# Mutating a minibinder against ribosomal RNA small subunit methyltransferase G

The target is ribosomal RNA small subunit methyltransferase G from Alphaproteobacteria.

Target sequence: MSGLRAHVAVLGRWRRKMNLVAAKSFEDVWRRHVLDSAQLAALIPPAAENIVDMGSGAGFPGLVLAAVIPARVTLIESNGRKCAFLRRAAREMGVKVEIIHGRIENVANPEACLADAVTARALAPLDRLLALAGPLLRGGGKGPGFCLFAKGKTWQEELTLARKHWKLSVTPIPSFSDHAGMVLKVENFEHR

Starting binder: MRREDRRLARRFRRLLRRGDFKRFARRIVRVFGNDDDYARYFYRVMRRLVREFLRELDELERE

Here is the predicted structure of the unmutated complex.
């Protein structure tokens, strides 16, 4: 938990020079970002060894998960300045993470990324998230690896659109941090 | 802090302290169905996290 305070502190300093989080959301950072991220830990089984966070940005959920679960966490971020932030925040938090500076579709290495879980928040519509996550997952989307996607109030519309191109199993889990939020646990997905 | 933000902070503290977590936990049990072991694991992890966040909120208010 002390690592999470360090994350918030570094974020508070760096957000003045970078668009890491909305200024209004930082006024409620512990709920809107930290708890919103940490609740995913309850959905990751203790046997999970490898987590990959797509489009990590300011480190939500990836850095938070690295601080609260023992799994190895890999953060994928295409923006170099955001990667510099993530490296500084990880150092100040005292967490070990791998940070991959690059586009998600260019990073897929089966031996390097065989994720037990892939996470994303505020990155892309569900249809695109599934295409990006499949190559990163143990089992390629057909299990046992799964996805945890944090979504807002439009999640049902996104799911309807994704089902046009994907056969998938979804468990929508209510967010504890946000009444309008939903965590989509996605398993066993395959492009039609 | 604007009026909406102050309202959200009060709601968040209530969510963490006054048993809204029990209501949330019951919703989660319905999501997982008959998997009592998984629901208990979820509840245990979430309860620990809530306690830690309450501690952090109390510390920030002393600032």
């Amino acid at each position: 938990m002390s690592g999470l305070r360090a994350h918030v502190a570094v974020l508070g300093r760096w957000r003045r020079k970078m668009n890491l989080v909305a200024a209004k959301s930082f006024e409620d950072v512990w709920r809107r970002h930290v708890l919103d991220s940490a609740q995913l830990a309850a959905l990751i089984p203790p046997a999970a060894e490898n987590i990959v966070d797509m489009g990590s940005g300011a480190g939500f959920p990836g850095l938070v998960l690295a601080a609260v679960i023992p799994a190895r966490v890999t953060l994928i971020e295409s923006n170099g300045r955001k990667c510099a932030f993530l490296r500084r925040a990880a150092r100040e938090m005292g967490v070990k993470v791998e940070i991959i500076h690059g586009r998600i579709e260019n990073v897929a290495n089966p031996e390097a990324c065989l994720a037990d879980a892939v996470t994303a928040r505020a990155l892309a519509p569900l249809d695109r998230l599934l295409a990006l996550a499949g190559p990163l997952l143990r089992g390629g989307g057909k299990g046992p690896g799964f996805c945890l996607f944090a979504k807002g109030k439009t999640w049902q519309e996104e799911l309807t659109l994704a089902r046009k191109h994907w056969k998938l199993s979804v468990t929508p889990i209510p967010s504890f941090s946000d009444h309008a939020g939903m965590v989509l646990k996605v398993e066993n997905f395959e492009h039609r | 802090m604007r009026r909406e933000d102050r309202r959200l902070a009060r709601r968040f503290r209530r969510l963490l302290r006054r048993g809204d977590f029990k209501r949330f936990a019951r919703r989660i049990v319905r999501v997982f169905g008959n998997d009592d072991d998984y629901a208990r694991y979820f509840y245990r992890v979430m309860r620990r996290l809530v306690r830690e966040f309450l501690r952090e909120l109390d510390e920030l208010e002393r600032e």

All structures and binding outcomes here are computed, and none comes from a measurement.

## Round 1: F42L and L60Y

In the binder's third helix, F42 rests against target A42 and L43, and L60 against target W30. Can the F42L/L60Y variant out-bind the starting design?

No, it is predicted to fall short, and no reliable binding arrangement emerges. Leucine may fill too little space at 42, or tyrosine may crowd the tryptophan. The starting design remains the parent sequence, the best so far.

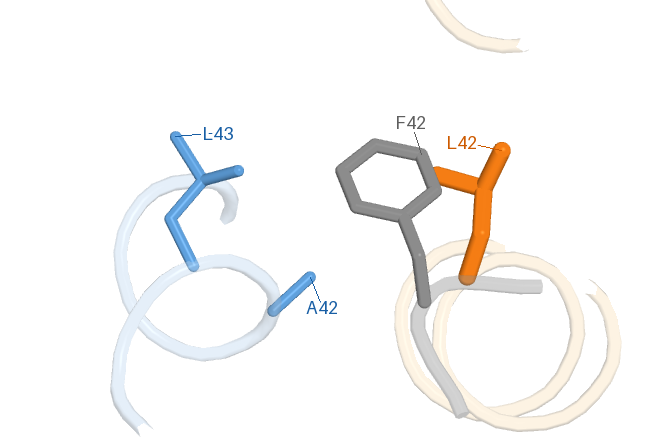
F42L, overlaid on the parent's pose near target A42 and L43, with the old side chain gray, the new one orange and target residues blue. In every panel, a dashed line is a polar contact in that particular model; some don't hold up in repeat predictions, and the text doesn't count them.

## Round 2: F53R

Binder F53, in helix 3, nestles among target M1, L4, W30, V34, L35 and A38. Is F53R expected to increase affinity?

No; a decrease is expected, and the binder's placement becomes uncertain. This nonpolar pocket probably cannot compensate for burying arginine's charge.

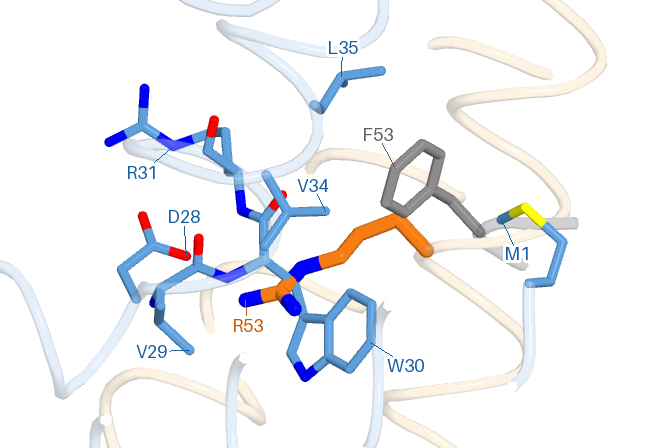
F53R overlaid on the parent's pose, near target W30, V34 and L35.

## Round 3: R11M and Y41D

Binder R11, in helix 1, has no consistent target contact. Y41, in helix 3, hydrogen-bonds to the backbone of target I44 and leans on P46. Is the R11M/Y41D variant a weaker or stronger partner?

Weaker, the prediction suggests, with no convincing complex. Aspartate's charge may sit badly beside a nonpolar loop, though R11M could also be responsible.

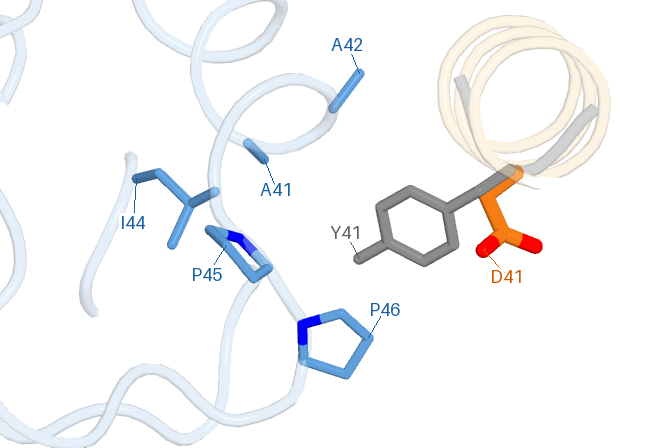
Y41D beside target I44, P45 and P46.

## Round 4: L15Y and E52R

Binder L15, in helix 1, only grazes target F176, while E52, in helix 3, lies against target M1. Can the L15Y/E52R variant out-bind the parent sequence?

Yes, by a wide predicted margin, and it becomes the parent sequence. Y15 packs against target R31, L35 and S177 and hydrogen-bonds to the F176 backbone, while R52 brushes target L4, A67 and V68. Binder L8 also gains contact with target F26, and binder V31 with target P174. Tyrosine's reach and hydroxyl offer a plausible explanation, but neither mutation is tested alone.

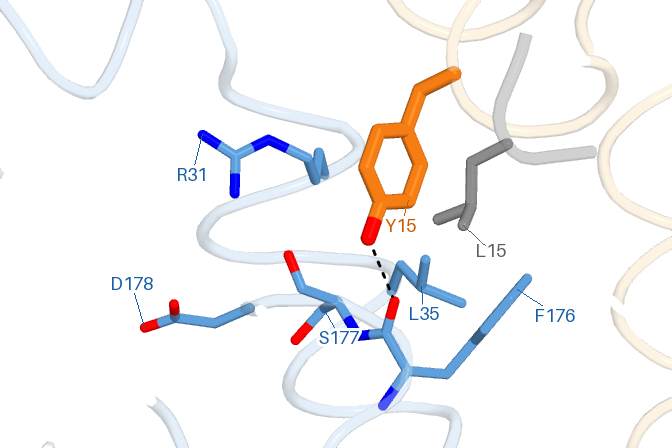
L15Y near target R31, L35, F176 and S177, with the old binder overlaid on the new pose.

## Round 5: V45P and L49A

In binder helix 3, V45 touches target A42 and L49 touches target A38. Is V45P/L49A expected to increase affinity?

No; a large decrease is expected, with no dependable pose. Proline lacks the backbone NH that a helix needs, and alanine shortens a packing side chain, so either could do harm.

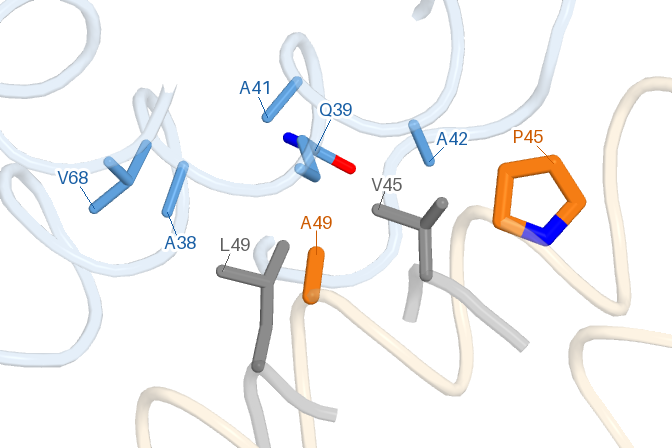
V45P and L49A opposite target A38, A41 and A42.

## Round 6: L49F

Binder L49 faces A38 on a target helix. Is the L49F variant a weaker or stronger partner?

Much weaker, as modelled. F49 still touches A38, but binder F53 loses target V34 and A38, and binder E59 loses its salt bridge to target R5. The bulkier ring probably disturbs the seating of helix 3.

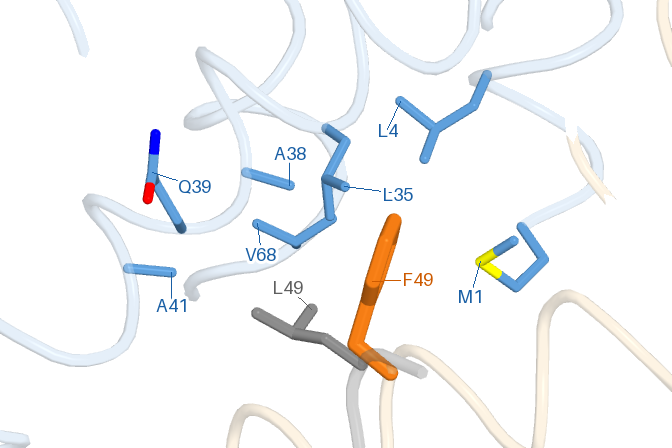
L49F near target L35, A38 and V68.

## Round 7: E56R

Binder E56, in helix 3, hydrogen-bonds to target S2 and forms a salt bridge with target R5. Can the E56R variant out-bind the parent sequence?

No, it is predicted to fall far short and finds no trustworthy pose. Reversing the charge likely turns attraction to R5 into repulsion.

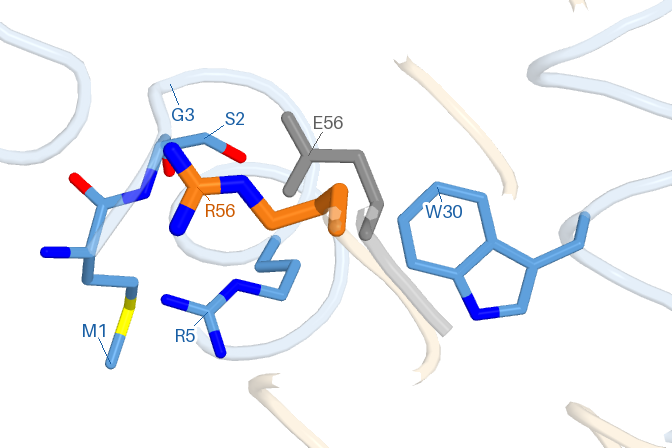
E56R overlaid on the parent's pose, near target S2 and R5.

## Round 8: F21E and L57N

Binder F21, in helix 2, packs against target F176, whereas L57, in helix 3, makes no lasting target contact. Is F21E/L57N expected to increase affinity?

No; a steep decrease is expected, and the complex is poorly defined. Glutamate is an unlikely partner for an aromatic ring, and asparagine may also destabilize its helix.

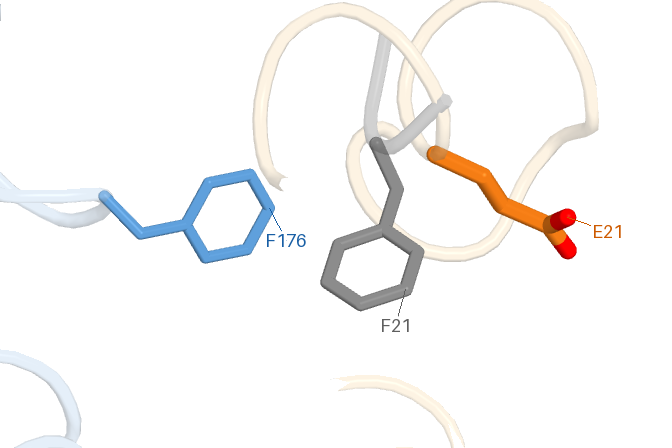
F21E overlaid on the parent's pose, beside target F176.

## Round 9: F24Y and Y41P

Binder F24, in helix 2, covers target P174, S175 and F176. Binder Y41 still bonds to the target I44 backbone and touches P46. Is the F24Y/Y41P variant a weaker or stronger partner?

Apparently neither: predicted binding is about the same, so the parent sequence stays. Y24 keeps the packing and adds a hydrogen bond to the target P174 backbone, while P41 has no persistent contact. A gain may offset a loss, or both changes may matter little.

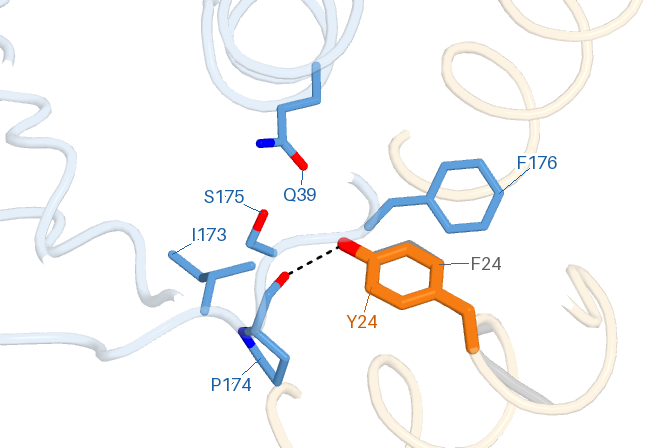
F24Y alongside target P174, S175 and F176.

## Round 10: F12S and R27V

Binder F12, in helix 1, sits against target W30, R31 and L35. R27, in helix 2, touches target P174. Can the F12S/R27V variant out-bind the parent sequence?

No, it falls far short in the prediction, with no reliable placement. Serine probably leaves a gap where the ring was, although the shorter valine may contribute.

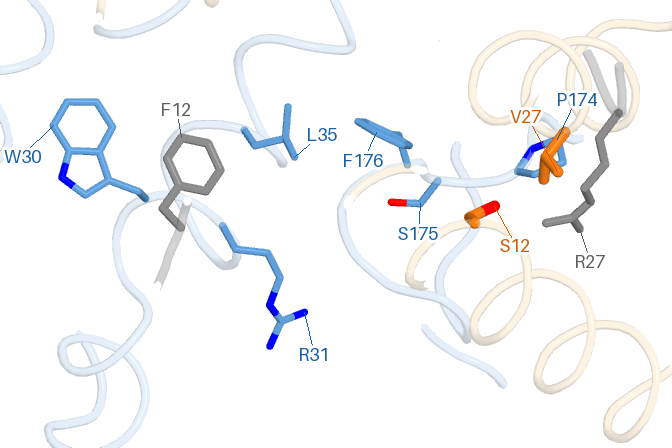
F12S and R27V overlaid on the parent's pose, near target W30, R31, L35 and P174.

## Round 11: F42Y

Binder F42 now contacts target A42, L43 and I173. Is F42Y expected to increase affinity?

Yes, an increase is expected, and the mutation is carried forward. Y42 keeps A42 and L43 but loses I173, and no new hydrogen bond appears, so the contacts do not explain the gain.

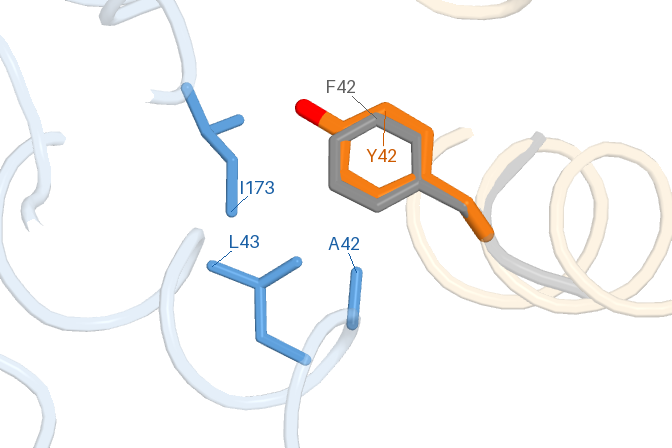
F42Y near target A42, L43 and I173.

## Round 12: R11S and L49P

Binder R11 now forms a salt bridge with target D28, and binder L49 packs against target A38 and V68. Is the R11S/L49P variant a weaker or stronger partner?

Far weaker, the model indicates, and its position on the target is unresolved. Serine cannot make the salt bridge, and proline likely distorts helix 3. Their separate costs are unknown.

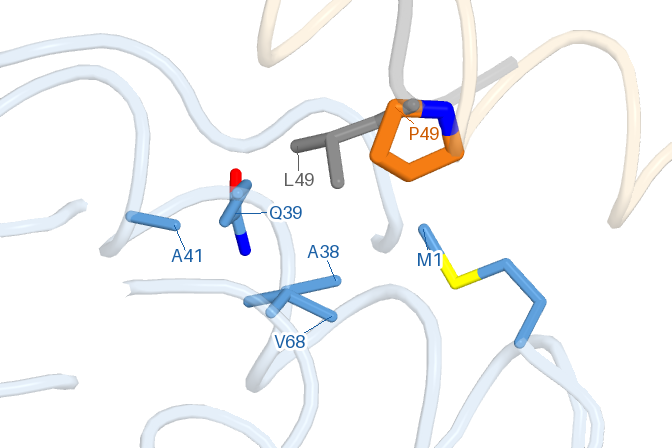
L49P opposite target A38 and V68.

## Round 13: E56K and E63D

Binder E56 and the C-terminal E63 both form salt bridges with target R5. Can the E56K/E63D variant out-bind the parent sequence?

No, its predicted binding falls far short. Both bridges vanish: K56 touches target M1 instead, and D63 has no regular partner. Binder F32, V50 and F53 gain contacts, but Y41 loses target I44 and P46, and L49 loses target V68. As in round 7, positive charge near target R5 is the likely problem, though E63D may add to it.

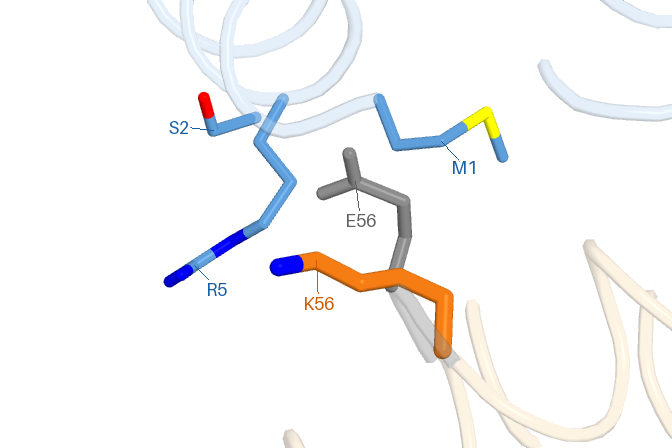
E56K near target M1, S2 and R5.

## Round 14: F21W and E59W

Binder F21 lies against target F176, and E59, late in helix 3, forms a salt bridge with target R5. Is F21W/E59W expected to increase affinity?

Yes, an increase is expected, and both mutations enter the parent sequence. W21 keeps the F176 contact, and W59 packs against R5. Binder Y41, R52 and L60 gain target P45, L4 and W30, respectively, while binder R27 and V31 lose target P174. A broader ring at 21 or a cation–π interaction at 59 could account for the gain.

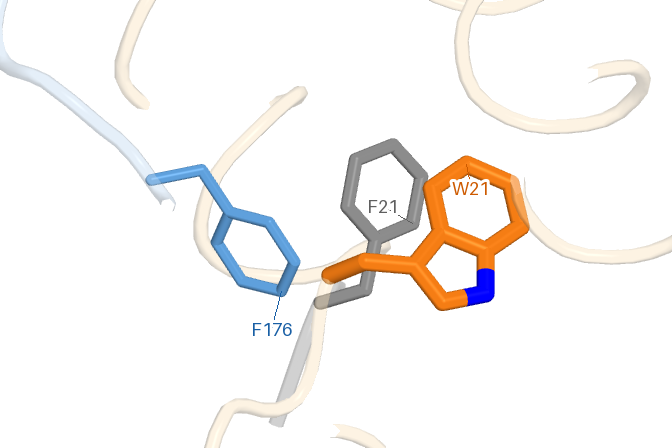
F21W beside target F176.

## Round 15: F32M and R52S

Binder F32, in helix 2, touches target L43. Binder R52 packs against target L4 and hydrogen-bonds to the A67 backbone. Is the F32M/R52S variant a weaker or stronger partner?

Weaker, by prediction. M32 holds no stable contact, S52 touches target M1 instead, and binder V31 loses target I173. Serine is probably too short to reach A67, and losing the ring at 32 may also matter.

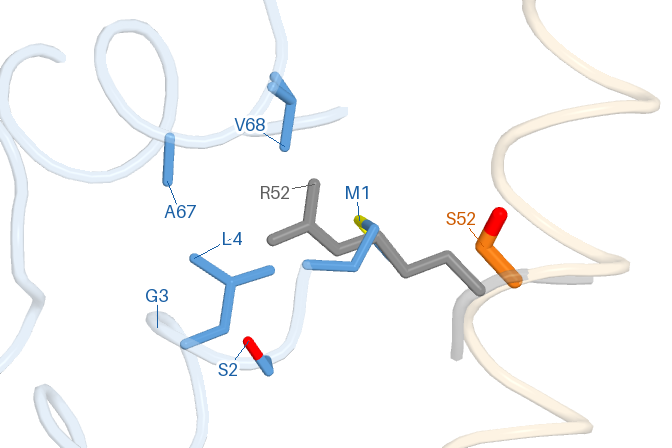
R52S near target M1, L4 and A67.

## What the target wants from a binder

The best design comes from round 14 and carries L15Y, F21W, F42Y, E52R and E59W. It is predicted to bind far better than the starting design, with a confidently modelled interface.

Final binder: MRREDRRLARRFRRYLRRGDWKRFARRIVRVFGNDDDYARYYYRVMRRLVRRFLRELDWLERE

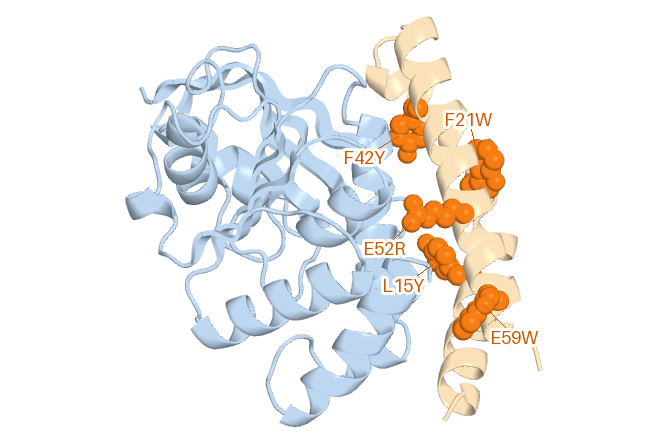
The final complex, with the target pale blue, the binder pale orange and side chains that differ from the start as orange spheres.

The predictions favor aromatic side chains on the target's nonpolar patches: binder F53 and F12 around target W30 and L35, W21 and F24 on target F176, and Y42 on target A42 and L43. Leucine appears to be the best fit of those tried at binder 49, opposite target A38.

They also favor long side chains that reach the target backbone, with binder Y15 bonding to F176 and S177, and binder R52 to A67. Target R5 appears to want an acid at binder 56, while accepting tryptophan at 59. Binder R11 supplies a complementary charge for target D28.

The predictions argue against charges at binder 21 or 53, positive charge at 56, extra bulk at 49, shrinking F12 or R52, and proline in the middle of helix 3. Only F53R, L49F, E56R and F42Y are tested singly, so the other preferences are less certain.